# Tuning a minibinder against a bacterial PPC domain

The target, a PPC domain-containing protein from unclassified bacteria: MIIKRINQNQFLLRIEPEEELFTALLNFAKKYKINSGFFYGIGASKKCLIGRYNEKKKDYDWFEIKKQMEIGSLIGNLTLKENHHYLHIHATLGDKSLKAISGHLKELIVFPTCEIMFFAFKNKVKREFDEITNLFLIN

The starting binder, 70 residues long: MKEFEKHGGIIKNKSMKESLRSQYKADLKKGKTLSETVEVFYEAKEATGPATKEELANLKEMIEAAKAAE

Structure prediction before any mutation:
Amino acid sequence: MIIKRINQNQFLLRIEPEEELFTALLNFAKKYKINSGFFYGIGASKKCLIGRYNEKKKDYDWFEIKKQMEIGSLIGNLTLKENHHYLHIHATLGDKSLKAISGHLKELIVFPTCEIMFFAFKNKVKREFDEITNLFLIN
Amino acid sequence: MKEFEKHGGIIKNKSMKESLRSQYKADLKKGKTLSETVEVFYEAKEATGPATKEELANLKEMIEAAKAAE
Repeated sequence: MIIKRINQNQFLLRIEPEEELFTALLNFAKKYKINSGFFYGIGASKKCLIGRYNEKKKDYDWFEIKKQMEIGSLIGNLTLKENHHYLHIHATLGDKSLKAISGHLKELIVFPTCEIMFFAFKNKVKREFDEITNLFLIN
Repeated sequence: MKEFEKHGGIIKNKSMKESLRSQYKADLKKGKTLSETVEVFYEAKEATGPATKEELANLKEMIEAAKAAE
């Protein structure tokens, strides 16, 4: 991962070929001691796990996509869940015909690049367990 | 990559093993150890929402095996 600090709380990130998006973002957050933030980006991937919330199950349905895709949008936040980093990311991915798939992201392998503008917060933003949804939500 | 082949059999989920191999290939070029890669990968699985207990246990086992060899 390439890290360019733009100013006190803004970073331009370039995730390199073969890097896993969540692993790379966690490495960045740990290195700069960032607890919370917001980010968005563009790029491409060769593999991802993407899903949607299933209300009946109170959990996600996951789908693997093992082909080259354009990252038309990648939007997420970094928060704290029980004092651990938590990444919540959604992506819209385009195939070779530019048909779009959108959903909740669990994993993404970058190829050839992913470029992210990251905004770091001074204050901690925490998640708390919600019994209705069975999810940890911003509180 | 020799260190990954020694311990990669611990990871039973083929998709996860493939993604971990990809991350370690990138990390190895930067001088990271296998245990360092697997530790952050484990945290990333916890940080994305629900991972299975078995998946997390396999990653923990791989961390310990890699540390013992390092």

The target site combines a helix (Phe22 to Lys30), the acidic loop before it (Glu16 to Glu20), and strands carrying Lys47, Tyr60, Trp62, Leu87, Lys106, Glu107 and Ile109. The binder meets it mainly with helices 2 and 3.

All structures and outcomes here are a model's predictions, plausible but untested by experiment. Each mutant is compared with the working design, the best one so far.

## 1. Thr48 to Arg, Glu55 to Trp

Binder Thr48, in helix 3, rests against target Phe22, while Glu55, in helix 4, has no steady partner. What do two larger side chains do?

The mutant is a poorer predicted binder. Arg48 trades Phe22 for target Asp59 and the Asn134 backbone, and Trp55 only grazes target Lys106. Arginine may be too long for the spot beside Phe22.

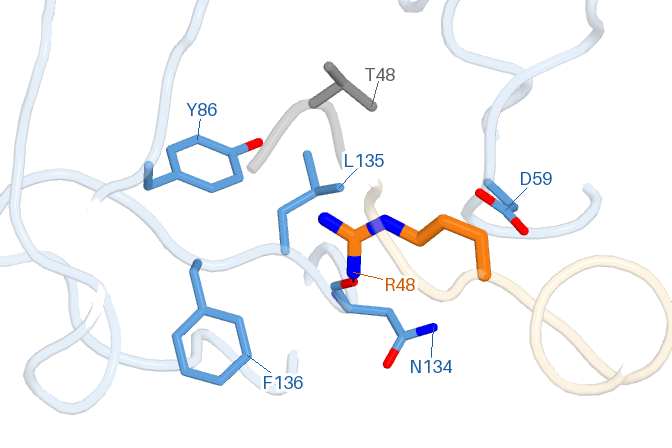
Thr48 to Arg near target Asp59 and Asn134, with the old binder laid onto the new pose, the old side chain gray, the new one orange and target residues blue. These views use one predicted model apiece and draw its polar contacts as dashes; a bond that most other predictions lack is treated as absent in the text.

## 2. Phe41 to Tyr, Glu43 to Asn

In binder helix 3, Phe41 brushes target Glu20, Thr23 and Glu107, and Glu43 forms a salt bridge with target Lys30. How does this pair fare?

Predicted affinity is lower. Tyr41 hydrogen-bonds to Glu107, but the short, neutral Asn43 hardly reaches Lys30. The lost salt bridge may outweigh the new bond.

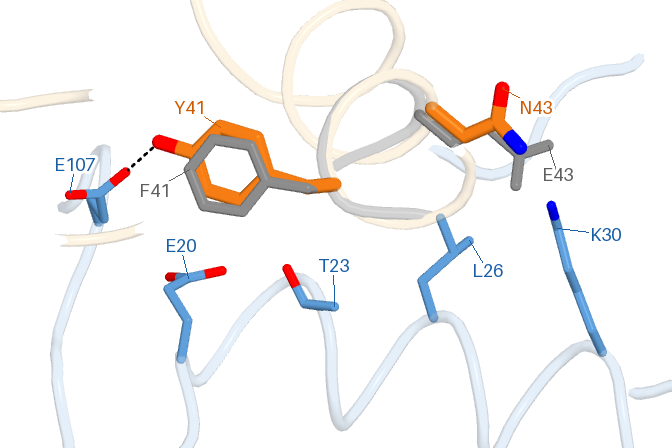
Phe41 to Tyr and Glu43 to Asn, with target Lys30 and Glu107.

## 3. Ser15 to Tyr, Pro50 to Ala

Binder Ser15, in helix 2, hydrogen-bonds to target Lys47 and Glu64. The backbone of loop residue Pro50 bonds to target Lys106. What follows from replacing both?

The mutant is far less likely to bind, by the model, which finds no reliable placement for it. Tyrosine may be too bulky for serine's close bonds, or alanine may loosen the loop.

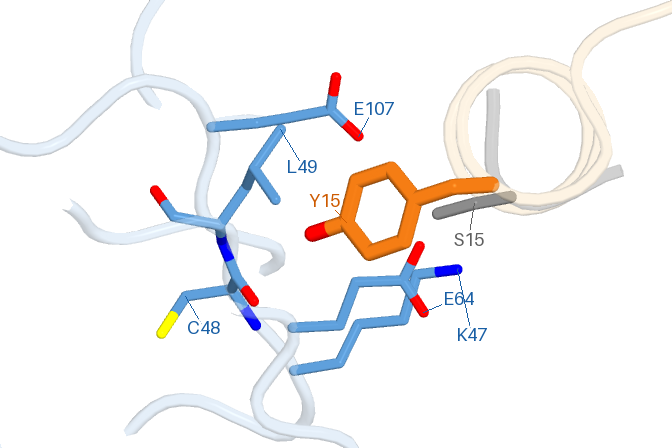
Ser15 to Tyr, with target Lys47 and Glu64.

## 4. Gln23 to His, Thr48 to Glu

Binder Gln23, in helix 2, bonds to the backbone of target Glu20 and lies against Thr23. Binder Thr48 touches target Phe22. Do the replacements help or hurt?

They are expected to hurt badly, and the pose becomes uncertain. Histidine may miss the backbone bond, and a charged glutamate probably suits an aromatic neighbour poorly.

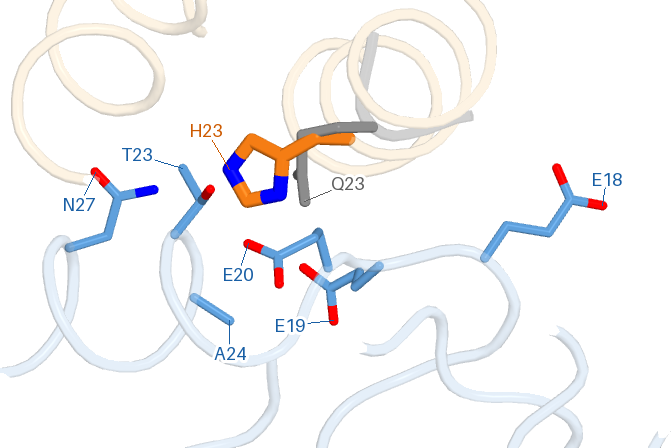
Gln23 to His, with target Glu20 and Thr23.

## 5. Thr48 to Ser, Glu64 to Lys

Binder Thr48 sits on target Phe22, and binder Glu64, in helix 4, has no lasting target contact. What comes of removing a methyl group and reversing a charge?

The mutant comes out ahead in the prediction and becomes the working design. Ser48 keeps Phe22 and adds packing and a hydrogen bond to the backbone at target Lys106, while binder Ala47 gains target Leu26. A smaller residue may let helix 3 settle closer, though Lys64, still without a partner, could contribute indirectly.

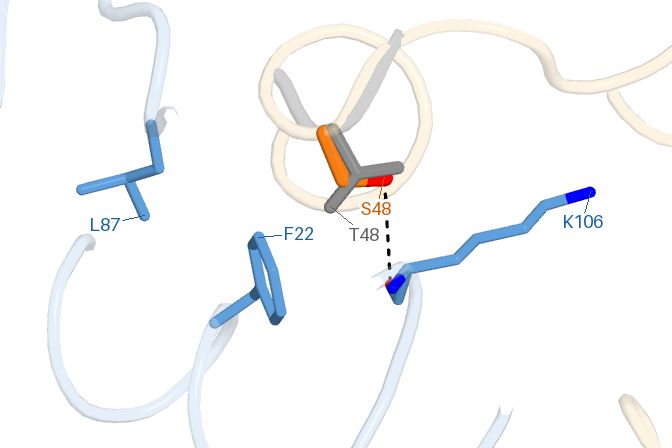
Thr48 to Ser, with target Phe22, Leu87 and Lys106.

## 6. Ser19 to Met, Ala47 to Leu

Binder Ser19, in helix 2, bonds to target Lys47 and Glu107 and touches Ile109. Ala47, in helix 3, contacts target Leu26 and bonds backbone to backbone with Leu87. What does added hydrophobic bulk do?

Predicted affinity is much lower, with no dependable pose. Methionine lacks serine's hydroxyl, and either larger side chain could push the chains apart.

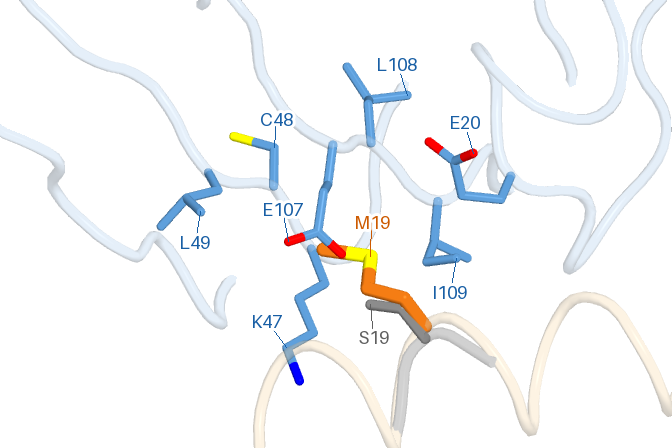
Ser19 to Met, with target Lys47, Glu107 and Ile109.

## 7. Ala26 to Glu, Lys30 to Arg

In binder helix 2, Ala26 lies against target Glu18, and Lys30 pairs with target Glu16 and Glu19. How does the acidic loop receive these edits?

The mutant falls far behind in the prediction and cannot be placed with confidence. Arginine keeps the positive charge, so repulsion between Glu26 and the loop is the likelier cause.

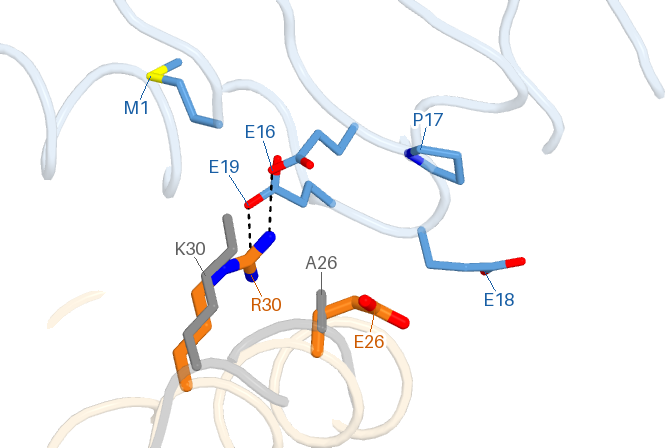
Ala26 to Glu and Lys30 to Arg, with target Glu16, Glu18 and Glu19.

## 8. Phe41 to Asn, Ala47 to Ser

Binder Phe41 only skims target Glu20, Thr23 and Glu107, while Ala47 meets target Leu26 and the Leu87 backbone. What happens when both turn polar?

The result is a much poorer predicted binder with no settled pose. Serine may suit Leu26 less well, and Phe41 may support the binder's own fold.

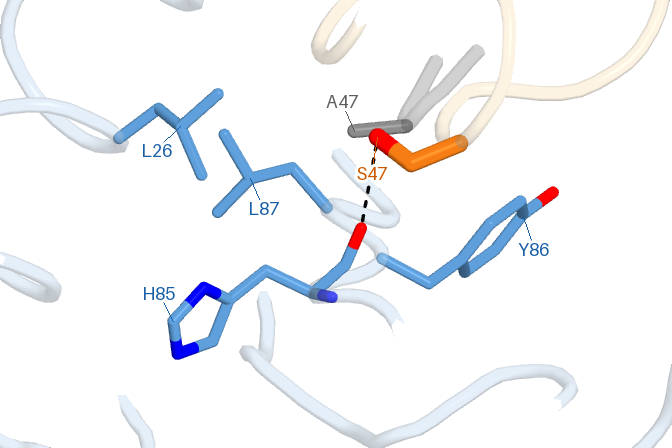
Ala47 to Ser, with target Leu26 and Leu87.

## 9. Glu18 to Ala, Ala47 to Ser

Binder Glu18, in helix 2, forms salt bridges with target Lys47 and Lys66 but lies near target Glu64. Ala47 again starts against target Leu26 and Leu87. Where does this combination land?

It comes out behind in the prediction. Ala18 loses both salt bridges, and Ser47 bonds to target Lys81 and His85 instead of its old partners, suggesting that helix 3 shifts. Since Ser47 allows a pose here, Asn41 probably contributed to the previous mutant's larger drop.

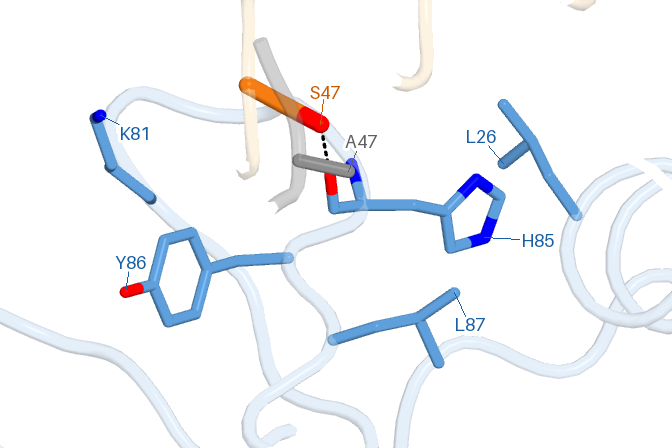
Ala47 to Ser, with target Leu26, Lys81, His85 and Leu87.

## 10. Ser19 to Arg, Phe41 to Tyr

Binder Ser19 links target Lys47 and Glu107, and Phe41 lightly touches Glu107. What do arginine and tyrosine bring?

Predicted affinity drops sharply, and no trustworthy pose emerges. Tyr41 allowed a pose earlier, so suspicion falls on Arg19, which, like methionine, may be too large.

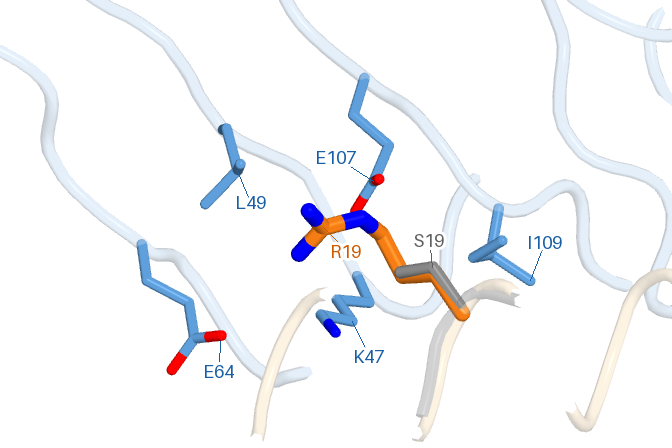
Ser19 to Arg, laid onto the earlier design's pose, with target Lys47, Glu107 and Ile109.

## 11. Glu43 to Asp, Ala44 to Asp

Binder Glu43 pairs with target Lys30, and its neighbour Ala44 rests on target Phe22 and Thr23. How do two aspartates perform?

The model makes binding far less likely and offers no firm pose. Asp44 would probably bury a charge against Phe22, and Asp43 may fall short of Lys30.

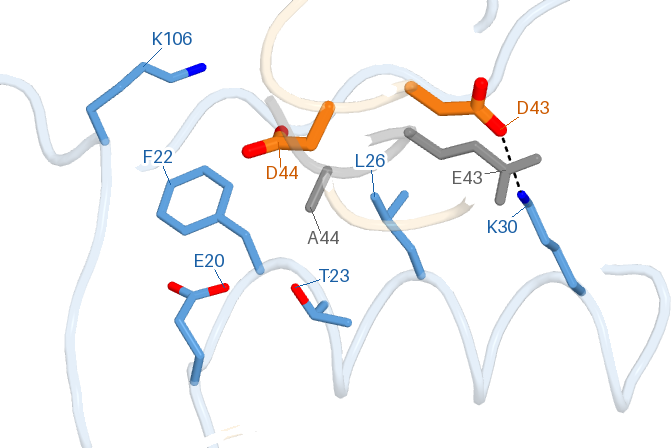
Glu43 to Asp and Ala44 to Asp, with target Phe22, Thr23 and Lys30.

## 12. Phe41 to Tyr, Glu43 to Gln

Binder Phe41 grazes target Glu107, and Glu43 holds target Lys30. What if position 43 keeps its length but loses its charge?

This mutant is a poorer predicted binder. Gln43 hydrogen-bonds to Lys30, and Tyr41 to Glu107. A neutral bond seems not to replace the salt bridge, although Tyr41, shared with mutant 2, could itself be the cost.

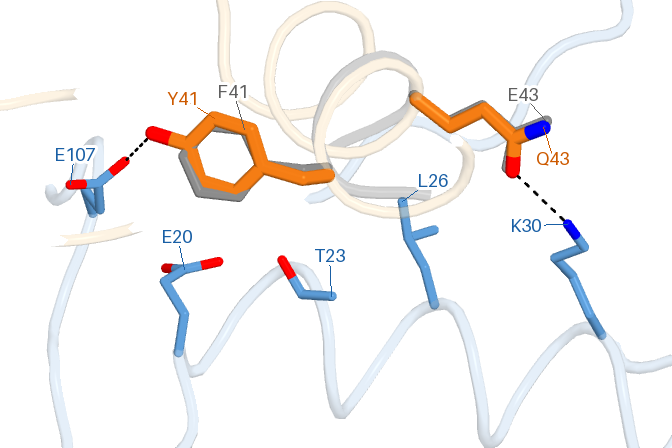
Phe41 to Tyr and Glu43 to Gln, with target Lys30 and Glu107.

## 13. Glu43 to Lys, Pro50 to Leu

Binder Glu43 is paired with target Lys30, while Pro50 touches target Trp62 and bonds through its backbone to Lys106. What is the net effect of changing both?

The edits are expected to hurt greatly. Leu50 spreads across target Tyr60, Trp62 and Lys106, but Lys43 sets a positive charge beside Lys30, probably turning attraction into repulsion.

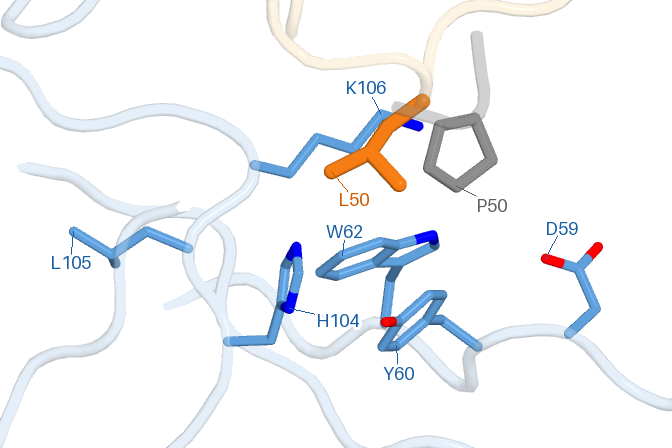
Pro50 to Leu, with target Tyr60, Trp62 and Lys106.

## 14. Pro50 to Leu, Lys67 to Glu

Binder Pro50 contacts target Trp62 and Lys106, whereas Lys67, in helix 4, has no steady target partner. How does this pairing compare?

Predicted affinity is higher, and the mutant becomes the working design. Leu50 again covers Tyr60, Trp62 and Lys106, though the backbone bond and binder Ala47's contact with target Leu26 lapse. Glu67 finds no partner, so leucine on the aromatic patch is the likelier source of the gain, which also points to Lys43 as the previous liability.

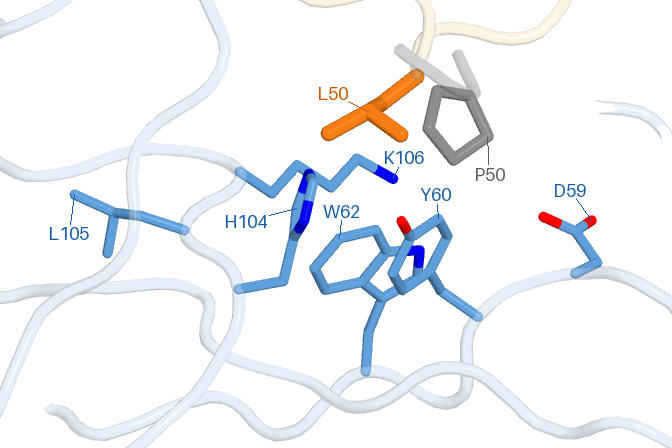
Pro50 to Leu, beside target Tyr60, Trp62 and Lys106.

## 15. Ser22 to Lys, Phe41 to Gln

Binder Ser22, in helix 2, bonds to the side chain and backbone of target Glu18 and touches Ile109. Phe41 skims target Glu20, Thr23 and Glu107. What do two long polar residues do?

The mutant lands far behind in the prediction, without a convincing pose. Lysine could complement Glu18 but may not fit serine's space, and losing the ring at 41 may again be costly.

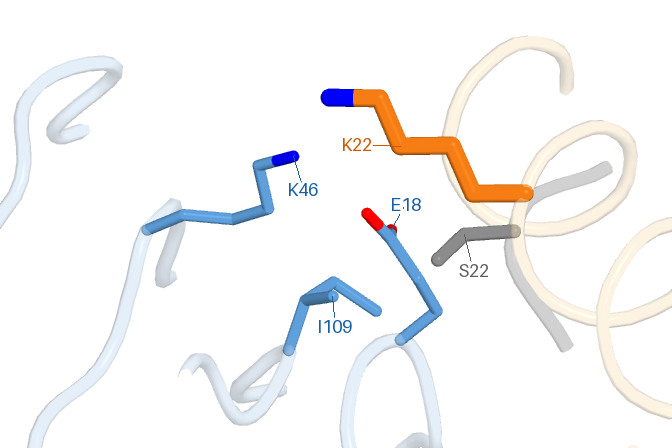
Ser22 to Lys, with target Glu18, Lys46 and Ile109.

## 16. Val40 to Met, Lys45 to Arg

In binder helix 3, Val40 touches target Thr23, and Lys45 forms a salt bridge with target Glu107. What does extra reach do here?

The mutant is a better predicted binder and becomes the working design. Met40 lies along target Thr23, Leu26, Asn27 and Lys30. Arg45 keeps Glu107 and leans on target Lys106 despite their like charges. Binder Glu55 now pairs with Lys106, and the Ala47 contact and the backbone bond at position 50 return, while binder Glu18 loses target Lys47. Broader packing probably helps, but neither edit is tested alone.

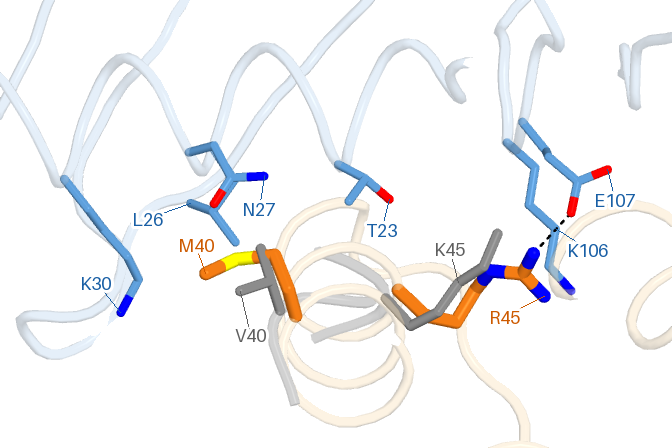
Val40 to Met and Lys45 to Arg, with target Thr23, Leu26, Asn27, Lys30, Lys106 and Glu107.

## What this target wants

The best design overall is mutant 16: MKEFEKHGGIIKNKSMKESLRSQYKADLKKGKTLSETVEMFYEAREASGLATKEELANLKEMIKAAEAAE

It carries Val40 to Met, Lys45 to Arg, Thr48 to Ser, Pro50 to Leu, Glu64 to Lys and Lys67 to Glu. It is a far better predicted binder than the start, with a confidently modelled interface.

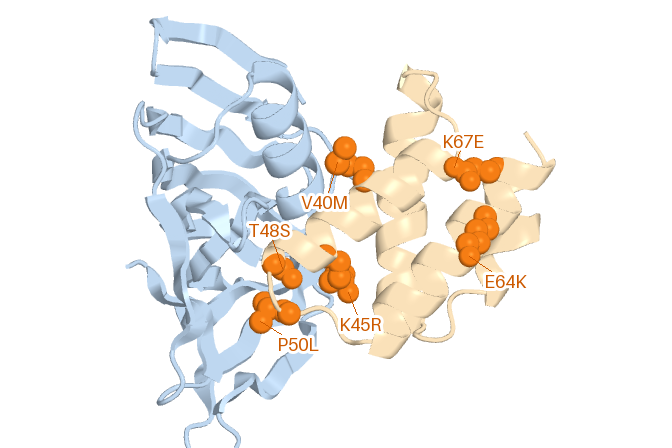
The final complex, with the target pale blue, the binder pale orange and side chains that differ from the start as orange spheres.

Because edits come in pairs, preferences at single positions are inferences. The predictions favor small binder residues where the chains meet closely: serines at 15, 19 and 22 for hydrogen bonds, alanines at 26, 44 and 47, and serine at 48 beside target Phe22. Binder Gln23 adds a bond to the target backbone. Larger hydrophobic side chains suit two positions, with Met40 along the target helix and Leu50 on target Tyr60 and Trp62.

They also favor matched charges: binder Glu43 with target Lys30, binder Lys30 with target Glu16 and Glu19, binder Arg45 with target Glu107, and binder Glu18 and Glu55 with target Lys66 and Lys106 respectively.

The predictions argue against bulk at the small positions, acids facing the acidic loop or target Phe22, and a neutral or positive residue at binder position 43. Binder Phe41 is best kept, since every mutant that replaces it falls behind, although its light target contacts do not explain why.